# Antibody Fv design against a putative excinuclease ABC C subunit

The starting design is an antibody Fv modelled on a bacterial putative excinuclease ABC C subunit, with its binding loops spread over strands, helices and loops of the target. Every structure and binding effect described here is computed, not measured.

Target sequence: MPRRCATRNDLMKPGYVYIMTNKNNTTLYVGVTSDLERRVKEHKSKKDPKSFTARYNLNKLVYHEAHQMIGDAIAREKQLKAGNRAKKMALIESINPEWQDLIIGDE

Starting design: VH: QVQLQESGPGLVKPSQTLSLTCSFSGFSLSDDGYAVGWIRQPSGKGLEWLAHIRWNGLAYYNPSLKSRLTISKDTSKNQVSLKITSVTAADTAVYFCARIRVFANIIDSWGQGTLVTVSS VL: DIQMTQSTSSLSASVGDRVTITCRASQSVSYALNWYQQKPGKAVKLLIYWTKKLESGVPSRFSGSGSGTDYTLTISSLQQEDFATYFCQQGFRIPLTFGQGTKLEIK

A model of the two together, with the target as the first chain:
């Protein structure tokens, strides 16, 4: 079985929680990463074509938040995944009421 | 209408602990995606973010002051408190309480600020 | 930590001028760049968030642009009430960091 736990040092690195969706805003994906620009580019390019985001065309970034430690971001990701759709929609709409793709990295 | 107001001692002696309280209205820190935090500005100088505490209780600190800072909240009283231990003259500044939207860490509302002078 | 630099500490201008204030980050802040106005004796005011989004109640003569590491605030026709100090701030990573400010003075 491969090693599954990050070291203490890895959990002290900065992290991001983010939400991807499709064109029609019907399916939401919550993710966590240490490198938001790279990870969003990977989703949009369908780097892993069998991934949930590739299979459901979840290529629009509609929310993100920074965390000082990735361990906190992981906990937040789990909290959001456990919550209902209405909670995620309220969070998105508080900063992005038009559900626009949030441009990240160079255009 | 969102309002934040700082209260503090005005004058603190070196080596003592500086305690600040922010009282706010027009929002609740139980709402997802908000934080309340502290920014300071020494006379004629730039702005320095110190700490903030999110609705879920996660606290974040400027590493340049690391173990000297403690931020806490009392959601039922709409209050956030900051303590700075072992103060020196370098801690003399105007201290602002502010609301922060966690998205892009946007500081969307600021208090008027309170001057704290560290002097023997 | 991401260092923010406003290369001009003081700028002189006249009412009616077009003024541009620049801000550079030590690394990409991916549009998480906010602008604030500070006047003596008044609360600091958010002007622009997320590079170019205008905060409610802010006059349309204020605009923002930029990407990656380079960002600008523009005042298209300077008014008497616009003489103030302007700060940029990145919100992409914790700790939050500010430029040192640009003081806009009457010529």
């Amino acid at each position: 079985m491969p090693r599954r736990c990050a070291t203490r040092n890895d959990l002290m690195k900065p992290g991001y929680v983010y939400i991807m969706t499709n064109k029609n805003n019907t399916t939401l994906y919550v993710g966590v990463t240490s490198d938001l620009e790279r990870r969003v580019k990977e989703h949009k390019s369908k780097k892993d074509p069998k991934s949930f985001t590739a299979r459901y065309n979840l290529n629009k970034l509609v929310y993100h938040e920074a965390h000082q430690m990735i361990g906190d971001a992981i906990a937040r990701e789990k909290q959001l995944k456990a919550g209902n759709r209405a909670k995620k929609m309220a969070l998105i709409e508080s900063i992005n009421p038009e559900w626009q793709d949030l441009i990240i990295g160079d255009e | 209408q969102v309002q934040l107001q700082e209260s503090g001692p005005g004058l603190v002696k070196p080596s003592q602990t500086l305690s600040l309280t922010c009282s706010f209205s027009g929002f609740s820190l139980s709402d997802d995606g908000y934080a309340v935090g502290w920014i300071r500005q020494p006379s004629g100088k730039g702005l320095e973010w110190l700490a903030h505490i999110r609705w879920n209780g996660l606290a974040y600190y400027n590493p340049s002051l690391k173990s000297r800072l403690t931020i806490s909240k009392d959601t039922s009283k709409n209050q956030v408190s900051l303590k700075i231990t072992s103060v020196t003259a370098a801690d003399t500044a105007v201290y602002f309480c502010a609301r922060i939207r966690v998205f892009a860490n946007i500081i969307d509302s600021w208090g008027q600020g309170t001057l704290v002078t560290v002097s023997s | 930590d991401i260092q923010m630099t406003q290369s001009t500490s003081s700028l002189s201008a006249s009412v009616g001028d077009r003024v541009t204030i620049t801000c550079r980050a030590s690394q990409s802040v991916s549009y998480a760049l906010n602008w604030y106005q500070q006047k003596p004796g008044k609360a600091v005011k958010l002007l622009i968030y997320w590079t170019k989004k205008l905060e409610s109640g802010v006059p349309s003569r204020f605009s923002g642009s930029g990407s990656g590491t380079d960002y600008t605030l523009t005042i298209s026709s300077l008014q008497q009430e616009d003489f103030a100090t302007y700060f940029c701030q990145q919100g992409f990573r914790i700790p939050l960091t500010f430029g040192q400010g640009t003081k806009l003075e009457i010529k």

Numbering runs sequentially along each chain, not by an antibody scheme. In CDR-H3, heavy-chain Phe103 rests against target Tyr63, His64, Ile95 and Leu102. Heavy-chain Asp32 pairs with target Arg76 and Lys87, while CDR-H2 meets the stretch from target Ala66 to Arg76. Light-chain Tyr31 lies along target Ile103 to Gly105, and light-chain Phe92 sits on target Tyr16.

Each trial alters the best design so far, the incumbent, and is compared with it.

## Heavy-chain D32S and A35L

I'd call D32S with A35L a predicted loser for binding the target. Serine lacks the charge that pairs heavy-chain Asp32 with target Arg76 and Lys87, while leucine adds bulk at heavy-chain Ala35, which has no consistent target contact. Lost salt bridges are a plausible cause, but the variant cannot be placed reliably on the target.

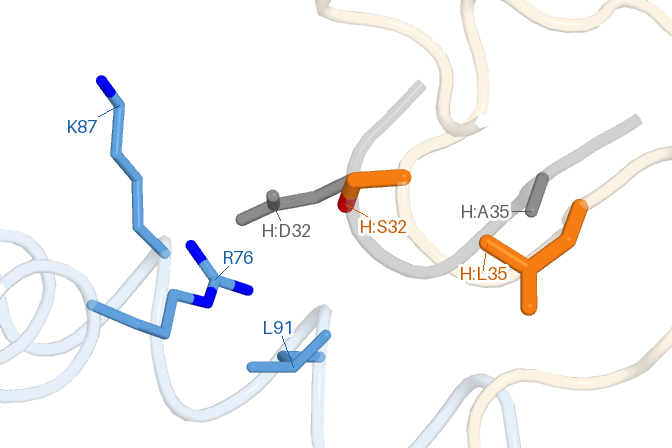
Heavy-chain D32S and A35L near target Arg76, Lys87 and Leu91, with old side chains gray, new ones orange and target residues blue. Dashes in these pictures mark polar contacts in a single prediction; a bond that most other predictions lack is treated as absent in the text.

## Heavy-chain R54H, L58H and Y61H, light-chain S30N

This variant's affinity is estimated to be lower than the incumbent's. Heavy-chain Arg54 hydrogen-bonds to target His67 and the Ala66 backbone, and heavy-chain Leu58 leans on target Asp72. The other two positions only graze the target. Histidine may be too short to replace the arginine, though no dependable model of the complex emerges to check this.

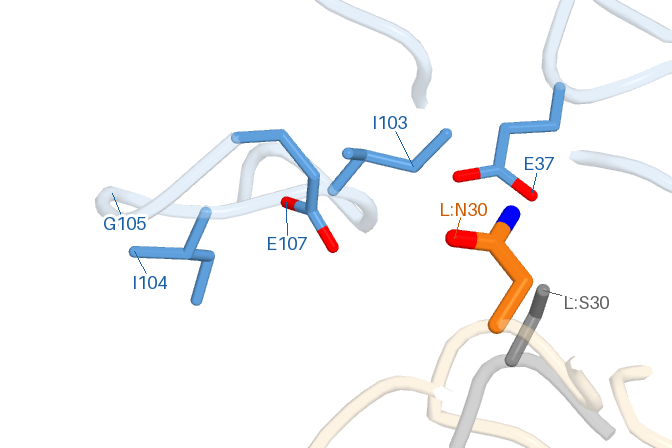
Light-chain S30N beside target Glu37, Ile104 and Gly105.

## Heavy-chain F103W

If F103W is made, binding is predicted to be poorer. Heavy-chain Phe103 fits against target Tyr63, His64, Ile95 and Leu102, whereas the tryptophan variant finds no clear placement. As this is a lone swap, a reasonable inference is that the larger ring fits the patch badly.

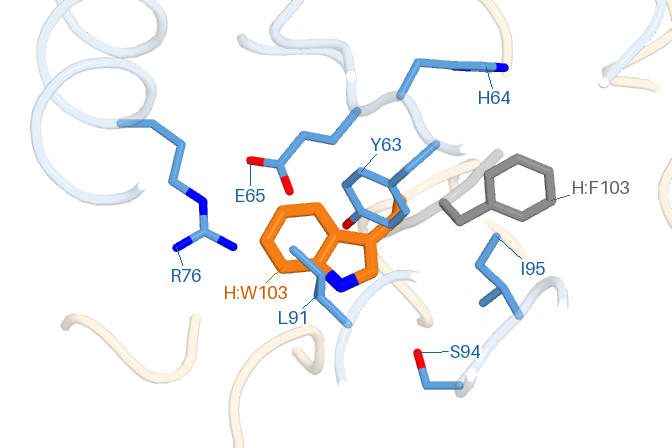
Heavy-chain F103W laid onto the incumbent's pose, near target Tyr63, His64 and Ile95.

## Heavy-chain L58N, Y60L and V102G, light-chain R93Q

I'd expect these four swaps to be a losing set for binding. Heavy-chain Leu58, Tyr60 and Val102 touch target Asp72, Gln68 and Glu65 respectively, while light-chain Arg93 just brushes target Tyr16. Reduced packing and a glycine-loosened CDR-H3 could both contribute, but the new contacts are uncertain.

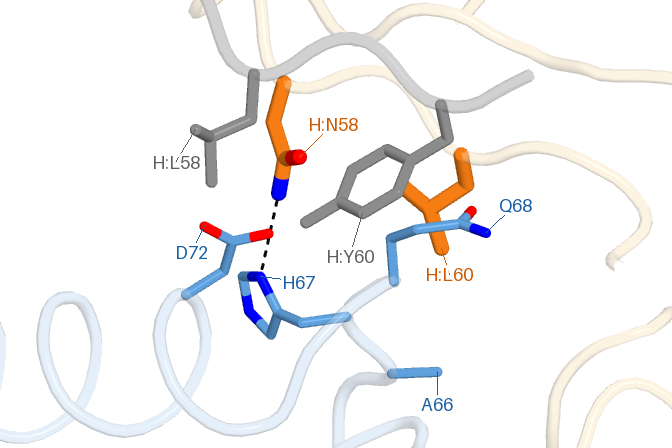
Heavy-chain Y60L and L58N near target His67, Gln68 and Asp72.

## Heavy-chain Y60F, light-chain R93Q

Estimated affinity with Y60F and R93Q is close to the incumbent's. Heavy-chain Phe60 keeps the contact with target Gln68, suggesting that the tyrosine hydroxyl matters little in this pose. Light-chain Gln93 trades a glancing touch on target Tyr16 for packing against Pro14. Neither swap is kept.

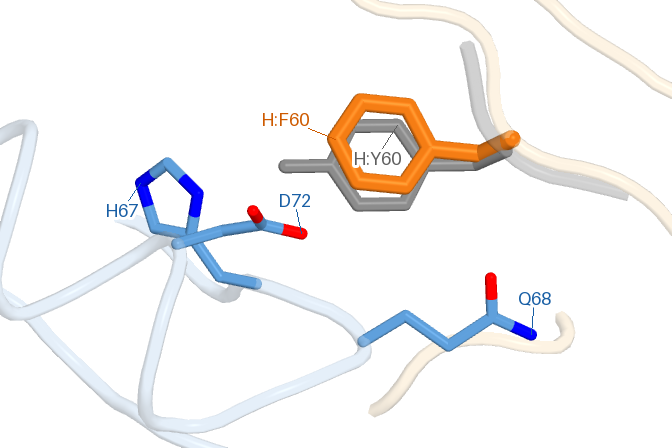
Heavy-chain Y60F beside target His67, Gln68 and Asp72.

## Heavy-chain D32G and Y60L

With D32G and Y60L, binding is expected to weaken. Glycine removes the carboxylate facing target Arg76 and Lys87, and leucine replaces the ring against target Gln68. The variant has no trustworthy pose. Both the charge loss and Y60L appear in earlier losing sets, so either could be responsible.

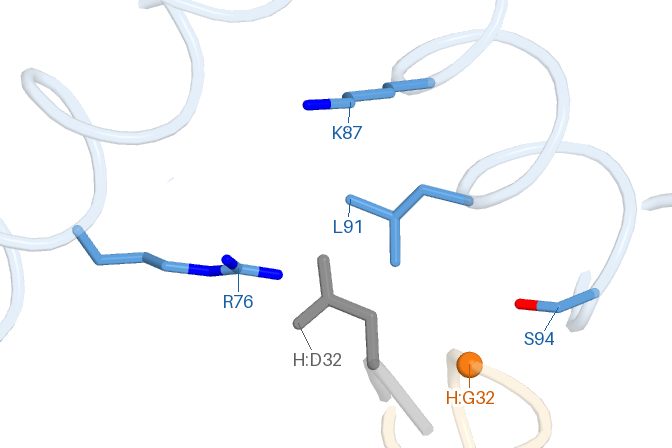
Heavy-chain D32G near target Arg76, Lys87, Leu91 and Ser94.

## Heavy-chain F103L, light-chain Y31F, F92P and I94T

On the prediction, I'd call this combination a loser for binding. It removes the heavy-chain Phe103 ring from the target's Tyr63 patch and shortens light-chain Ile94 against target Gln68. It also threatens hydrogen bonds: light-chain Phe31 has no hydroxyl for the target Gly105 backbone, and light-chain Pro92 constrains the backbone that bonds to target Tyr16. The complex is too uncertain to show which matters.

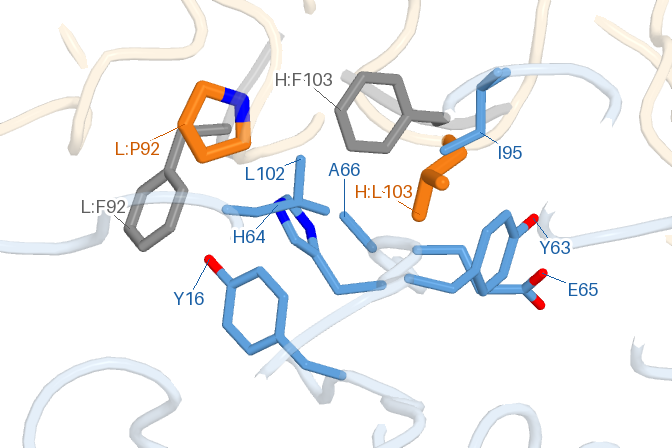
Heavy-chain F103L and light-chain F92P laid onto the incumbent's pose, with target Tyr16, Tyr63, His64 and Ile95.

## Heavy-chain Y60W, light-chain W50Q

The affinity computed for Y60W with W50Q falls below the incumbent's. Heavy-chain Tyr60 meets target Gln68, and light-chain Trp50 lies against target His64. Crowding at the first site or lost aromatic surface at the second might explain why the variant settles into no clear pose.

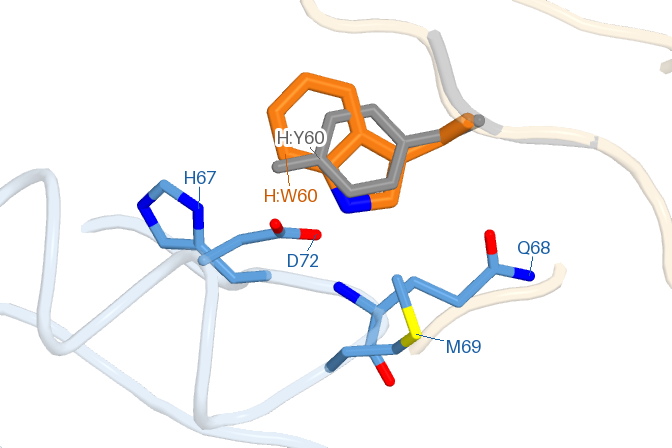
Heavy-chain Y60W laid onto the incumbent's pose, near target His67, Gln68, Met69 and Asp72.

## Heavy-chain Y60T and R101H

If Y60T and R101H are made, binding is predicted to be far better. Heavy-chain Thr60 still touches target Gln68, while heavy-chain His101 gives up the arginine's hydrogen bond to the target Ser94 backbone and finds no steady partner.

The Fv shifts, bringing heavy-chain Phe103 against target Glu65, His67 and Arg76. Heavy-chain Asp32, Arg54 and Trp55 lose their links to target Lys87, Ala66 and Arg76 respectively. Smaller side chains may permit this reseating, but the local contacts do not explain so large a gain. Both swaps are carried forward.

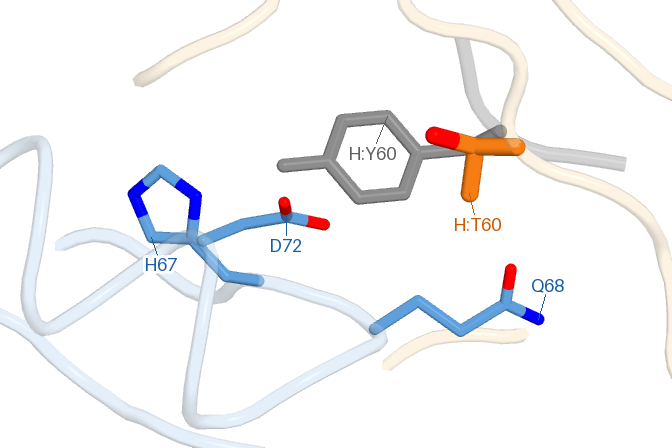
Heavy-chain Y60T beside target His67, Gln68 and Asp72.

## Heavy-chain Y61F, light-chain F92I

I'd rate Y61F with F92I a loser for modelled binding. In the incumbent, light-chain Phe92 reaches target Tyr16, Leu36, His64 and Ile104. Isoleucine keeps only the packing and backbone hydrogen bond with Tyr16, perhaps because it cannot span that surface. Heavy-chain position 61 also loses its backbone hydrogen bond to target Gln68, and the Fv moves, undoing the new contacts of heavy-chain Phe103.

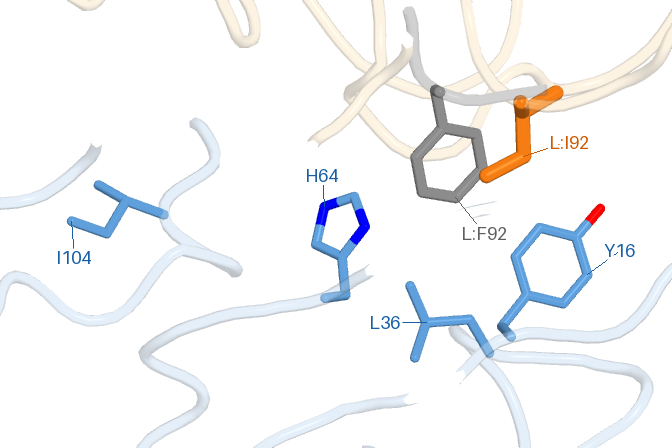
Light-chain F92I among target Tyr16, Leu36, His64 and Ile104.

## Heavy-chain F103Y, light-chain K53Y, F92L and R93M

This variant's affinity is estimated to be far lower than the incumbent's. Heavy-chain Tyr103 keeps the phenylalanine's partners and adds a backbone hydrogen bond with target Ala66, while light-chain Tyr53 moves from target Pro97 to Leu102 and Ile103.

However, light-chain Leu92 hardly reaches the target, and both it and light-chain Met93 lose hydrogen bonds to target Tyr16. In the shifted pose, CDR-H2 also loses contacts with target Gln68 and Asp72. These losses probably outweigh the gains.

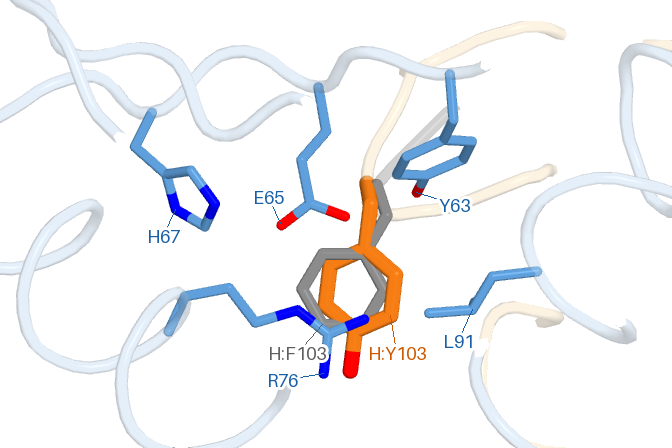
Heavy-chain F103Y near target Glu65, His67 and Arg76.

## Heavy-chain L58N, V102A and F103N, light-chain Y31R

With these four swaps, binding is expected to improve. Heavy-chain Asn58 hydrogen-bonds to target Asp72, plausibly suiting a carboxylate better than leucine does. As the pose shifts, heavy-chain Ala102 meets target Glu65, where valine had no steady contact, and heavy-chain Asn103 leaves target Glu65, His67 and Arg76 for Tyr63 and Ile95.

Light-chain Arg31 keeps target Ile103, drops Leu102 and bonds to the Gly105 backbone. Elsewhere, heavy-chain Arg54 regains target Ala66, and light-chain Ser30 leaves target His64. No single swap can take the credit, and all four enter the incumbent.

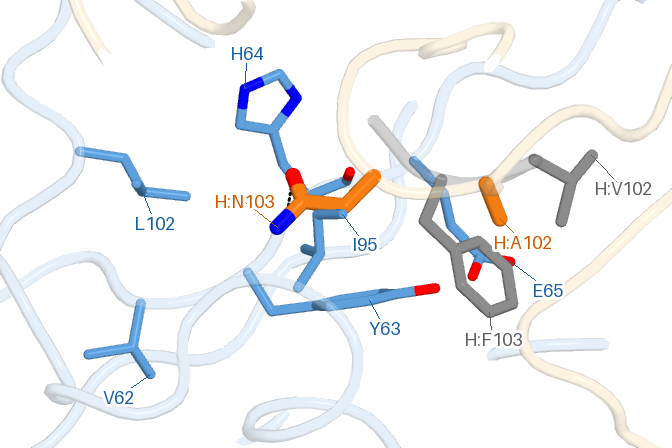
Heavy-chain F103N and V102A, with the old binder laid onto the new pose, near target Tyr63, Glu65 and Ile95.

## Heavy-chain N103L, light-chain S28R

I'd call N103L with S28R a predicted loser for binding. Heavy-chain Leu103 keeps target Ile95 and exchanges Tyr63 for His64 and Leu102. Light-chain Arg28 replaces a hydrogen bond to target Glu37 with salt bridges to Glu37 and Asp106. These attractive-looking contacts do not explain the result. The cost may lie elsewhere, as heavy-chain Asp32 and Tyr61 lose backbone hydrogen bonds to target Arg76 and Gln68.

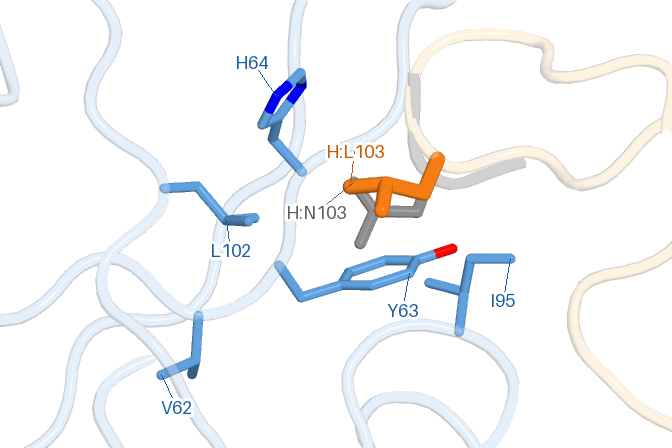
Heavy-chain N103L among target Tyr63, His64, Ile95 and Leu102.

## Light-chain S30W and W50K

Estimated affinity with S30W and W50K is far below the incumbent's. Light-chain Ser30 hydrogen-bonds to target Glu37 and touches Ile104, while light-chain Trp50 covers target His64 and Leu102. Tryptophan may crowd the serine's site, and lysine may be a poor substitute for a broad ring, but no reliable complex is available to separate the two.

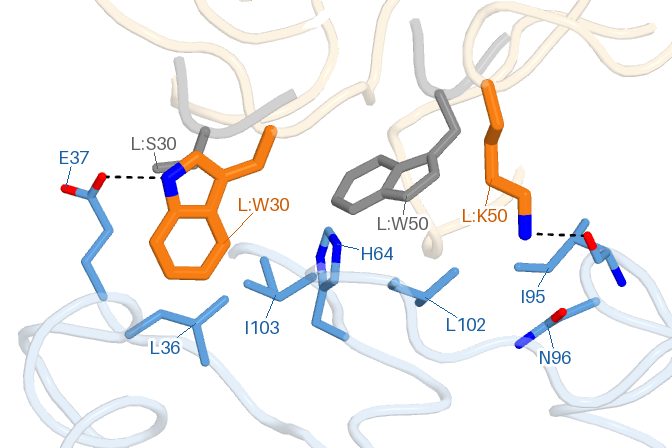
Light-chain S30W and W50K near target Glu37, His64 and Leu102.

## Heavy-chain A102P

If A102P is made, binding is predicted to be much poorer. Proline touches target Glu65 just as alanine does. Yet heavy-chain Asp32 loses its salt bridge and packing with target Arg76, and heavy-chain Arg54 loses its bond to target Ala66. Proline's rigid backbone may reshape CDR-H3 enough to disturb the neighbouring loops.

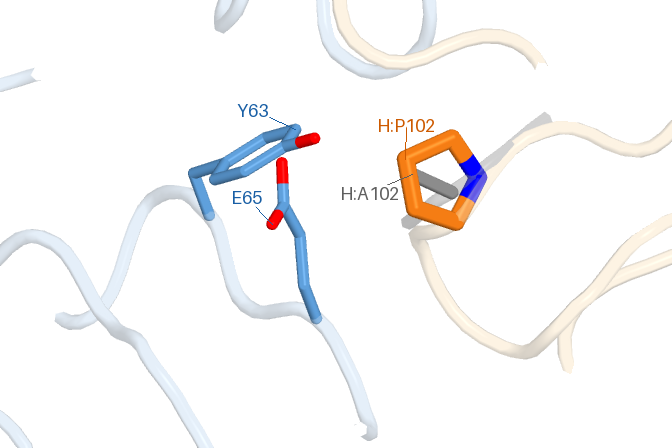
Heavy-chain A102P beside target Tyr63 and Glu65.

## Heavy-chain T60Y

I'd call T60Y a winner for predicted binding. Tyrosine keeps threonine's contact with target Gln68 and adds hydrogen bonds to His67 and Asp72, presumably through its longer reach. Heavy-chain Tyr34 and His101 gain contacts with target Ser94 and Tyr63, although heavy-chain Asp32 and Tyr61 lose their backbone hydrogen bonds to the target.

The swap is kept, restoring the starting residue. The earlier gain from Y60T with R101H may therefore owe more to the histidine, or the preference at this position may depend on the surrounding swaps.

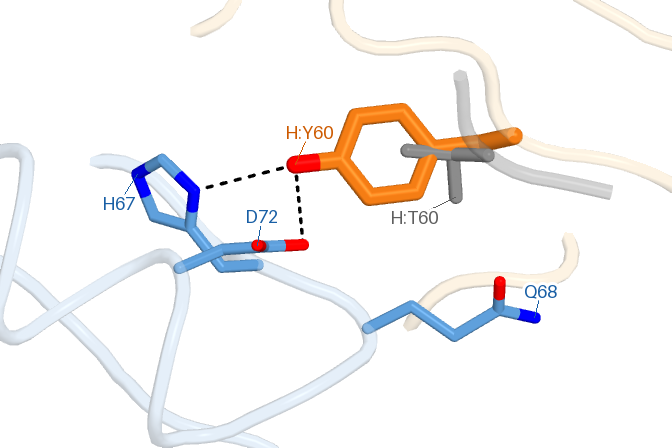
Heavy-chain T60Y beside target His67, Gln68 and Asp72.

## Heavy-chain L58N, R101H, V102A and F103N, light-chain Y31R

The best design overall carries these five swaps. It is predicted to bind far better than the start, with a confidently modelled interface.

Final design: VH: QVQLQESGPGLVKPSQTLSLTCSFSGFSLSDDGYAVGWIRQPSGKGLEWLAHIRWNGNAYYNPSLKSRLTISKDTSKNQVSLKITSVTAADTAVYFCARIHANANIIDSWGQGTLVTVSS VL: DIQMTQSTSSLSASVGDRVTITCRASQSVSRALNWYQQKPGKAVKLLIYWTKKLESGVPSRFSGSGSGTDYTLTISSLQQEDFATYFCQQGFRIPLTFGQGTKLEIK

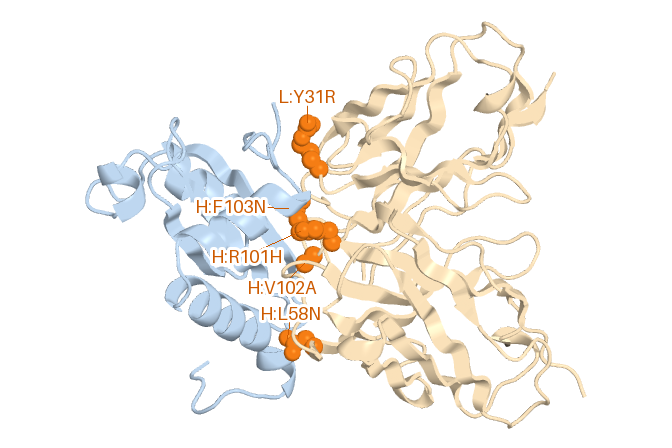
The whole final complex, with the target pale blue, the binder pale orange and side chains that differ from the start as orange spheres.

On the heavy chain, the predictions favor polar partners for the target's polar surface: an acidic Asp32 for target Arg76, a long donor in Arg54 for target Ala66 and His67, and, in the final background, Tyr60 reaching target His67 and Asp72. Against target Tyr63 and Ile95, they favor the moderately sized, polar heavy-chain His101 and Asn103, with a small Ala102 between them, although each arrives alongside other swaps.

On the light chain, they favor aromatic rings at Phe92, for target Tyr16 and Leu36, and at Trp50, for target Ile95 and Leu102. A small light-chain Ser30 bonds to target Glu37, and light-chain Arg31 lies along target Ile103 and Ile104.

The clearest things to avoid are proline at heavy-chain 102 and, at least in the starting background, tryptophan at heavy-chain 103. Replacing heavy-chain Asp32 or Arg54, or light-chain Trp50 or Phe92, also accompanies weaker predicted binding, though these are tested only in combinations. Above all, the predictions favor judging a swap across the whole interface, because a new local contact can come with losses in another loop.